Q: What surface of the target does the binder cover?

A: The target is a HicB family antitoxin from a type II toxin-antitoxin system of Bacillota, possibly a single domain of it. The 69-residue minibinder covers a helix, neighbouring strands and nearby loops, where acidic side chains flank nonpolar ones. All structures and outcomes here are predictions from a model rather than measurements, and real binding may differ.

Q: The target sequence is: MKTLNDYMKMAYRMEIVEDKEEGGYVVSYPDLPGCITCGETIEAAVANAVDAKKAWIEAALEEEIEIHEPDNLEEDSGPFKLRIPRSLHR

The starting binder is: MSKRAKRERIRILREELEEVPNASDELREMLEDIISKIETASDKEIYRLIFKFLRKIEEHEEEQRKKNQ

Computed backbone of the complex, before any changes:
């Protein structure tokens, strides 16, 4: 059984996207659905994202929501196939 | 949570409810509860309420699918 601290140590990737319309940066965790936040600087957005991850996981543990672990490097042996692009993409 | 993040969270939840066929008064009340608490409750409590809301939506949609079978 994994705890909050165990999940906080796991390497969940962040996606950071600049918001040119309102300014600032939006950060989400692809492997933690709905765990999203923002900040005026990259530094603030990342700090806010770490806080959001903690709150998300705490709530998920309390509500018994499945918490996916980040992609395992050993999982790349699965059925990964490179799709042949259709020639019409040219 | 910043004022902008709270606004976007509420907008997303409203869109989720709009996609629910025959949404019940209970679902609407749960969303209003989240909105009323978003300024004062901890982020953990807000995520907890959101998870409860989404679970109830899934149950409602499954019930609707069974009626259409």
């Amino acid at each position: 059984m994994k705890t909050l601290n165990d999940y906080m140590k796991m390497a969940y990737r962040m996606e950071i996207v600049e918001d040119k319309e309102e300014g600032g940066y939006v950060v989400s965790y692809p492997d933690l659905p709905g765990c999203i936040t923002c900040g005026e600087t990259i530094e603030a957005a990342v700090a806010n994202a770490v806080d959001a991850k903690k709150a998300w996981i705490e709530a998920a543990l309390e509500e018994e929501i499945e918490i996916h672990e980040p992609d395992n490097l050993e999982e790349d042996s699965g059925p990964f196939k490179l799709r042949i692009p259709r020639s019409l993409h040219r | 949570m910043s004022k902008r993040a709270k606004r976007e969270r509420i907008r997303i939840l409203r869109e989720e409810l709009e996609e629910v066929p025959n949404a019940s008064d209970e679902l609407r009340e749960m969303l209003e509860d989240i909105i009323s608490k978003i300024e004062t409750a901890s982020d953990k409590e807000i995520y907890r309420l959101i998870f409860k809301f989404l679970r109830k939506i899934e149950e409602h949609e499954e019930e609707q699918r069974k009626k259409n079978q």

What does F51->Q do in the binder's third helix?

A: The mutant ranks worse than the starting design, which remains the parent, the best design so far. F51 rests against the target's W56, A59, A60 and I65. Glutamine adds a hydrogen bond to the backbone of W56 but loses I65, and this nonpolar patch probably suits an aromatic ring better than an amide.

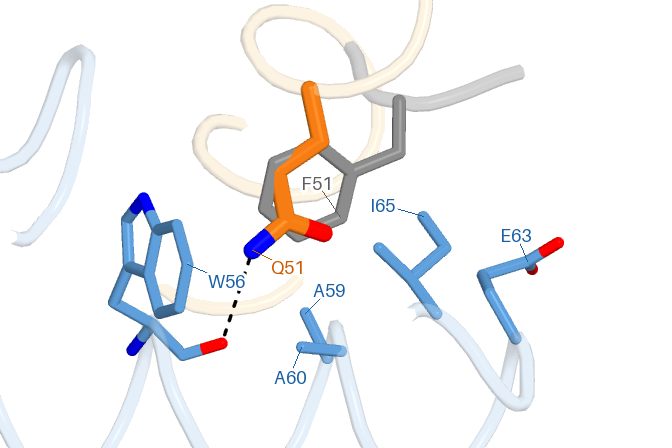
F51->Q, with the old side chain gray, the new one orange, and target residues W56, A59, A60, E63 and I65 blue. The close-ups each come from a single predicted structure, whose polar contacts are dashed; the text goes by what most predictions agree on, which may be fewer bonds.

Q: What about R4->I in the first helix, with K44->M in the third?

A: The pair scores below the parent and is dropped. R4 forms a salt bridge with the target's D19, and K44 with its E62. Nonpolar replacements cannot pair with those acids, a plausible cost, but the mutant's placement is too uncertain to describe its contacts.

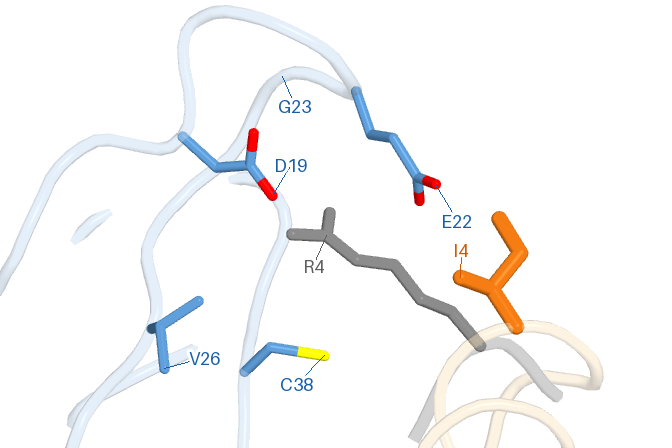
R4->I, laid onto the parent's pose, with target residues D19, E22, G23, V26 and C38.

Q: And R4->K with I12->Y, both in the first helix?

A: This is a better predicted binder and becomes the parent. K4 gives up arginine's hydrogen bond to the target's G23 backbone but pairs with its E22 as well as D19. Y12 lies against the target's P33, G34 and I36, where isoleucine has no lasting contact. Either substitution, or both, could account for the gain.

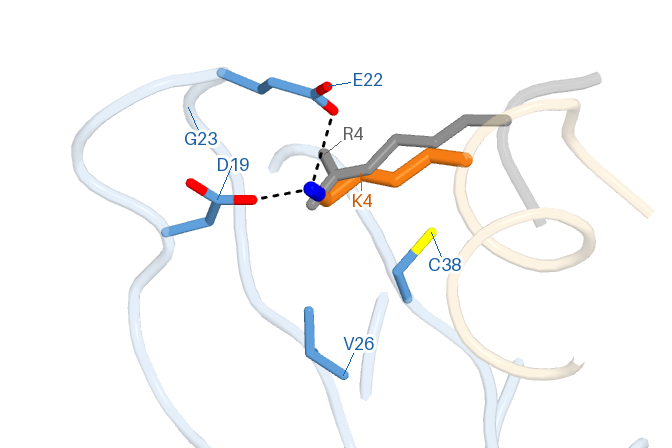
R4->K beside target residues D19, E22, G23, V26 and C38.

Q: How does K67->L fare, near the binder's C-terminus?

A: The ranking is essentially unchanged, so K67 stays. Neither side chain makes steady contact with the target.

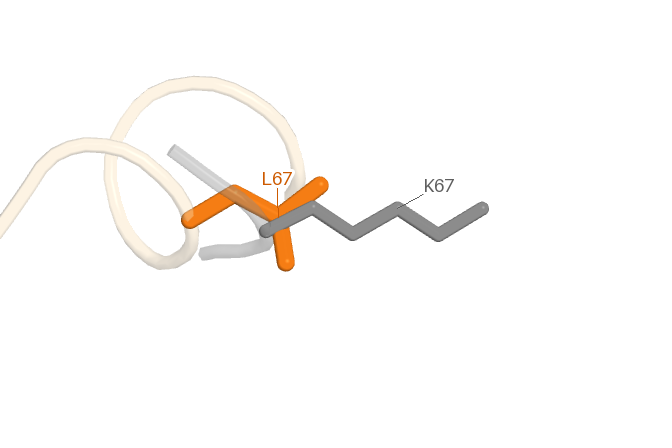
K67->L, with no target residue near enough to draw.

Q: What happens with E8->F in the first helix?

A: The modelled interface deteriorates sharply, and the parent stands. E8 touches the target's V26 and sits near the like charge of its D19. Phenylalanine reaches target residues V26, I36, T37, C38 and P85, but the binder shifts and its K4 loses the salt bridges to D19 and E22. The ring may be too bulky to fit without disturbing them.

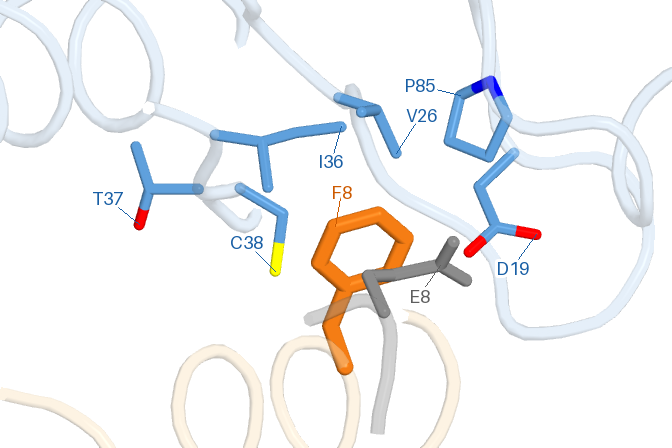
E8->F among target residues D19, V26, I36, T37, C38 and P85.

Q: And R48->V in the third helix?

A: It scores about level with the parent and is not kept. Valine still touches the target's E63 but loses arginine's salt bridge to it, suggesting that this charge pair is dispensable.

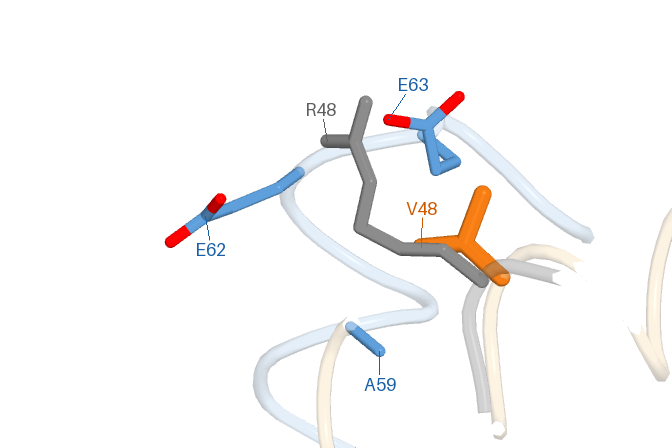
R48->V near target residues A59, E62 and E63.

Q: What does L13->A do in the first helix?

A: The modelled interface improves, making this the new parent. Neither residue has a steady target contact, so any effect is probably indirect. The binder's E8 leaves the target's V26 and acidic D19 for I36, which binder Y12 no longer touches. Binder D43 and R48 also meet the target's A55 and A59, respectively. A smaller side chain may let the helices settle differently.

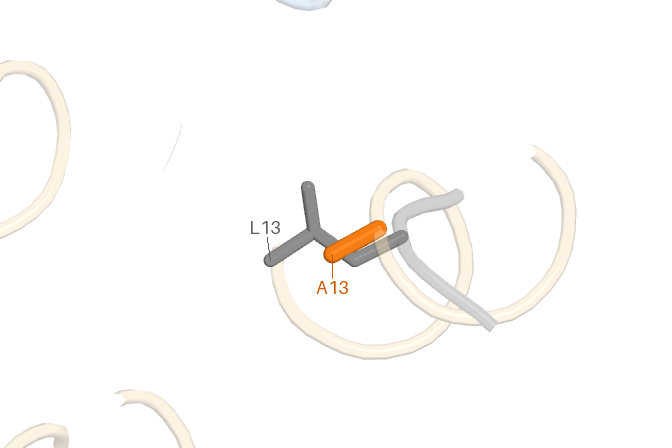
L13->A, with the old binder laid onto the new pose and no target residue near enough to draw.

Q: How about R9->Y, in the same helix?

A: It ranks worse, so R9 stays. Arginine donates a hydrogen bond to the backbone of the target's I36. Tyrosine bonds to and leans on both G34 and I36, but the binder moves and its E8 returns toward the target's D19. That rearrangement may outweigh the added contacts.

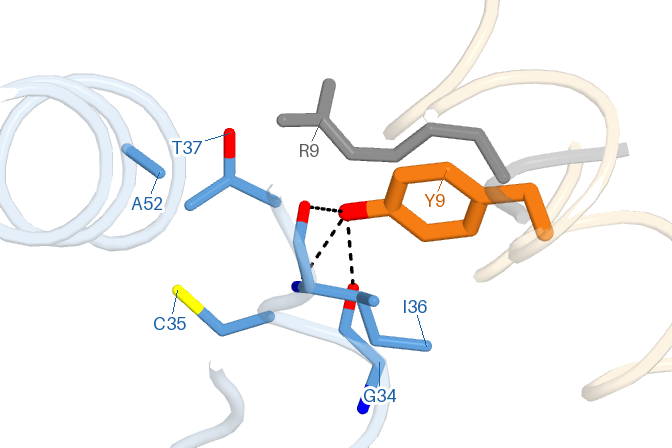
R9->Y with target residues G34, C35, I36, T37 and A52.

Q: What comes of Y12->L?

A: The mutant is a far poorer predicted binder and is set aside. Y12 covers P33 and G34 in a target loop, whereas leucine finds no stable contact. A broad, flat ring seems to suit this loop, where glycine leaves the backbone accessible.

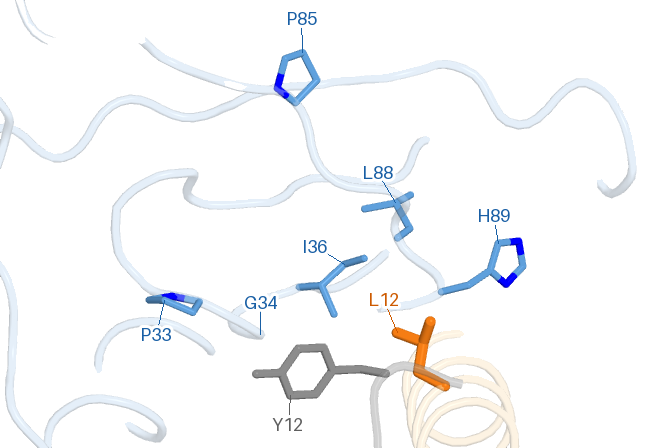
Y12->L with target residues P33, G34, I36, P85, L88 and H89.

Q: And Y12->H together with P21->D, in a binder loop?

A: This scores below the parent, and neither is kept. Histidine's smaller ring retains the target's G34 but loses P33, while binder position 21 has no steady contact either way. That fits a preference for a larger ring at position 12, though replacing the loop's proline could also matter.

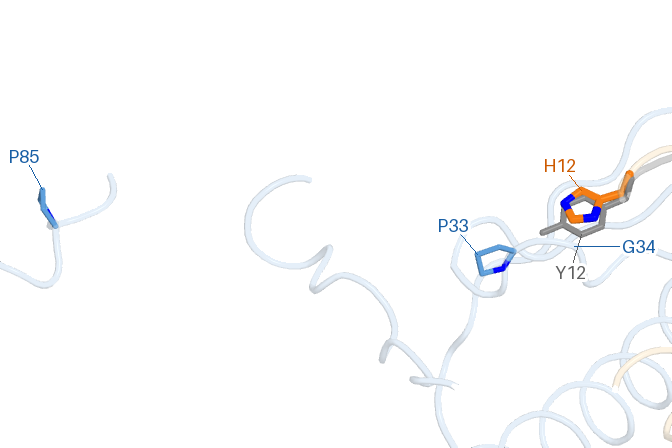
Y12->H beside target residues P33, G34 and P85.

Q: What does K4->M do?

A: It ranks far worse, so K4 remains. Methionine still lies against the target's C38 but cannot form lysine's salt bridges with D19 and E22. Since the side chains are similar in size, the missing positive charge is the likely cause.

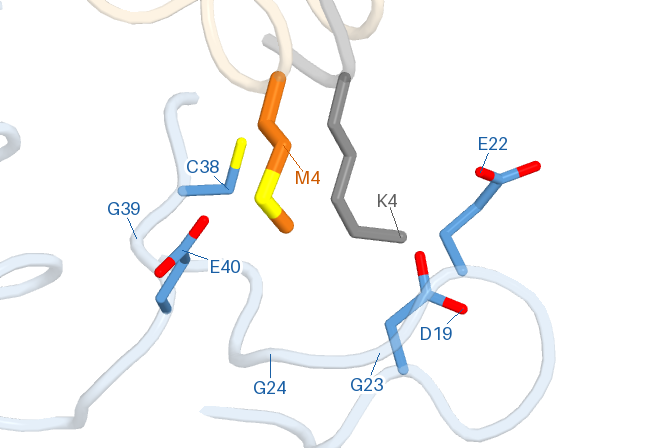
K4->M with target residues including D19, E22, G23 and C38.

Q: What about A5->Q in the first helix, with Y47->S in the third?

A: Together they score far below the parent and are discarded. A5 only grazes the target's T37 and C38, while glutamine rests on T37 and bonds to the I36 backbone. Y47 fits against the target's C35, A55 and W56, while serine merely brushes W56 and A59. Losing the ring is the likelier explanation, but neither substitution is tested alone.

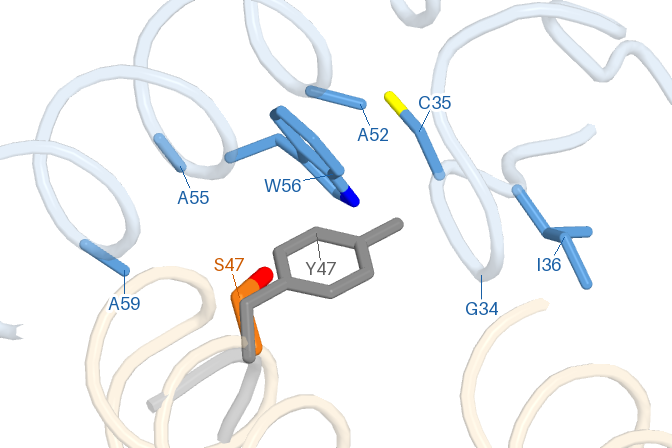
Y47->S with target residues including C35, A55, W56 and A59.

Q: And K44->N with K52->A, both in the third helix?

A: The modelled interface deteriorates, and both lysines stay. In the current parent, K44 runs along the target's E58, A59 and E62, forming a salt bridge with E62, and K52 pairs with its E63. Asparagine offers only a hydrogen bond to E62, and alanine makes no steady contact. Long, positive side chains probably suit this acidic stretch, though the two effects cannot be separated.

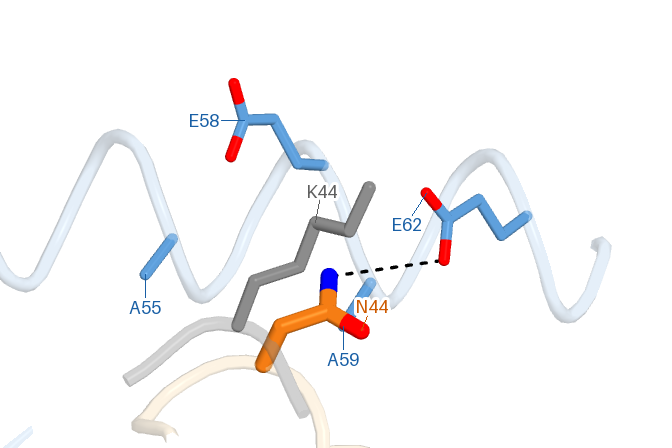
K44->N beside target residues A55, E58, A59 and E62.

Q: How does L54->F fare, further along that helix?

A: It is a poorer predicted binder and is not carried forward. Neither residue steadily touches the target. The binder's D43 loses contact with the target's A55, but the contacts offer no clear explanation.

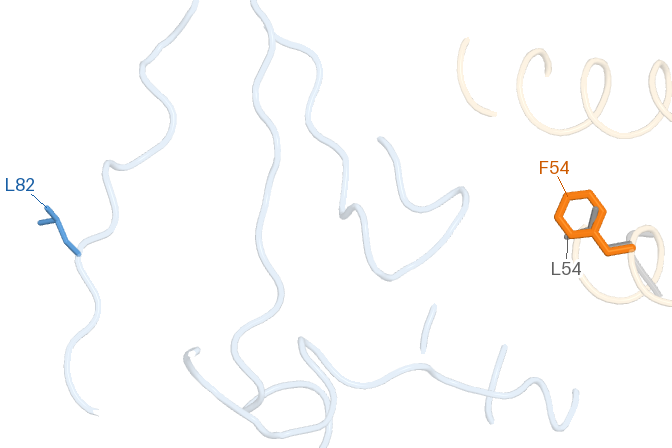
L54->F with target residue L82.

Q: What about E19->W in the binder's first helix, with R55->N in its third?

A: The mutant ranks worse, leaving the parent in place. Binder position 19 has no lasting contact before or after. R55 forms a salt bridge with the target's E63 and a hydrogen bond to its backbone, and asparagine loses both. That may be the cost, although the tryptophan could contribute.

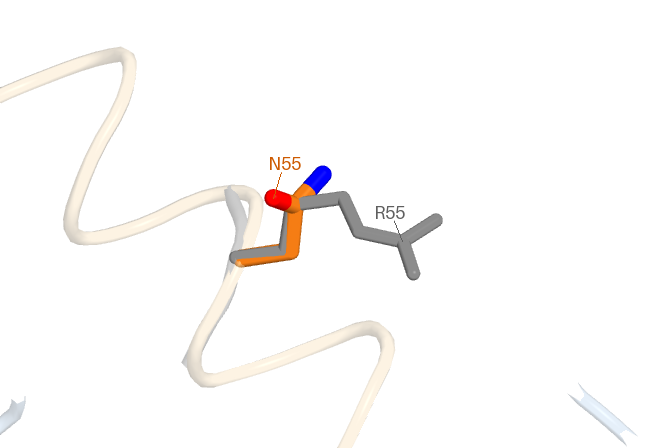
R55->N, with the old binder laid onto the new pose and no target residue close enough to show.

Q: What happens with E8->L?

A: It scores above the parent and replaces it. Glutamate touches only the target's I36, whereas leucine nestles against V26, I36, T37 and C38 on the strands. The binder's K4 loses some packing against the target's D19 but keeps its salt bridges and gains a hydrogen bond to the G23 backbone. Leucine appears to fill this largely nonpolar spot without the disruption that phenylalanine brings to an earlier parent.

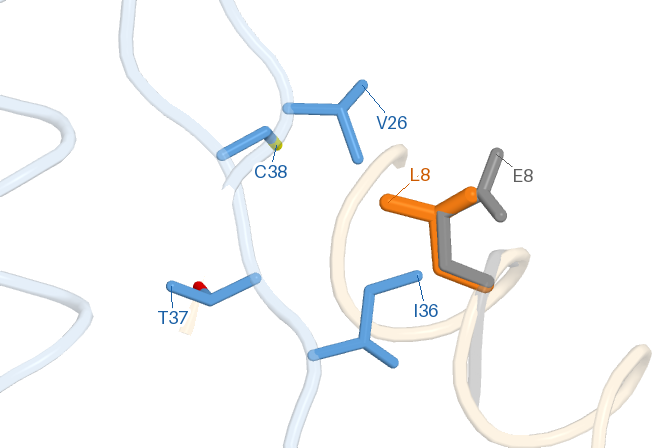
E8->L against target residues V26, I36, T37 and C38.

Q: And K52->R?

A: It ranks about the same, so K52 stays. Both side chains lie against the target's E63 and form a salt bridge with it, so either positive residue seems to serve.

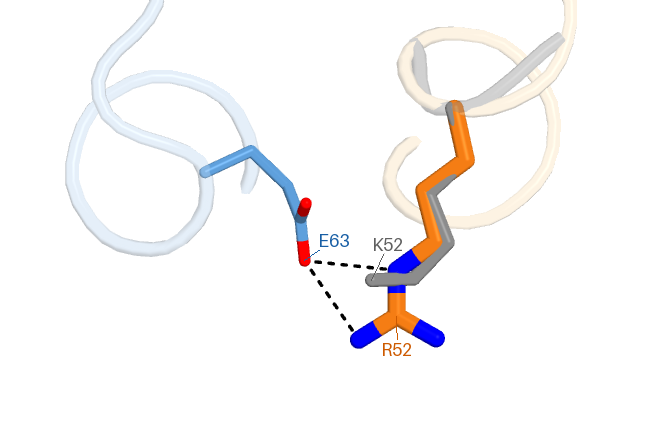
K52->R beside target residue E63.

Q: Which design is best overall?

A: The one carrying R4->K, E8->L, I12->Y and L13->A. It ranks far better than the start, and its interface is predicted with confidence.

Its sequence is: MSKKAKRLRIRYAREELEEVPNASDELREMLEDIISKIETASDKEIYRLIFKFLRKIEEHEEEQRKKNQ

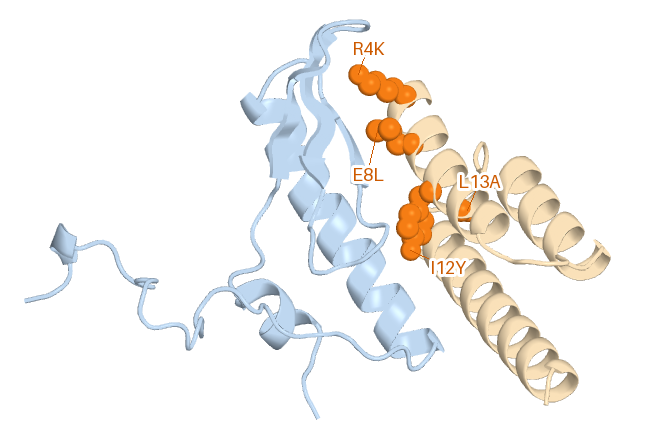
The whole final complex, with the target pale blue, the binder pale orange and the side chains that differ from the start as orange spheres.

Q: What does this target want from a binder?

A: On the binder's first helix, the predictions favor a positive charge at position 4 for the target's D19 and E22, a medium-sized nonpolar residue at 8 for its strands, and tyrosine at 12 for its P33 and G34. Arginine is preferred to tyrosine at 9, and alanine to leucine at 13.

On the third helix, they favor aromatic rings at 51 and probably 47, around the target's W56. Long, positive side chains at 44, 52 and 55 appear to suit its E62 and E63, though that evidence comes largely from paired substitutions. Binder positions 48 and 67 tolerate the changes tried.

The predictions argue against removing the charge at 4, shrinking the interface rings, or adding aromatic bulk at 8, 9 or 54. Extra contacts at one position can come with a poorer modelled interface when the binder shifts and loses others.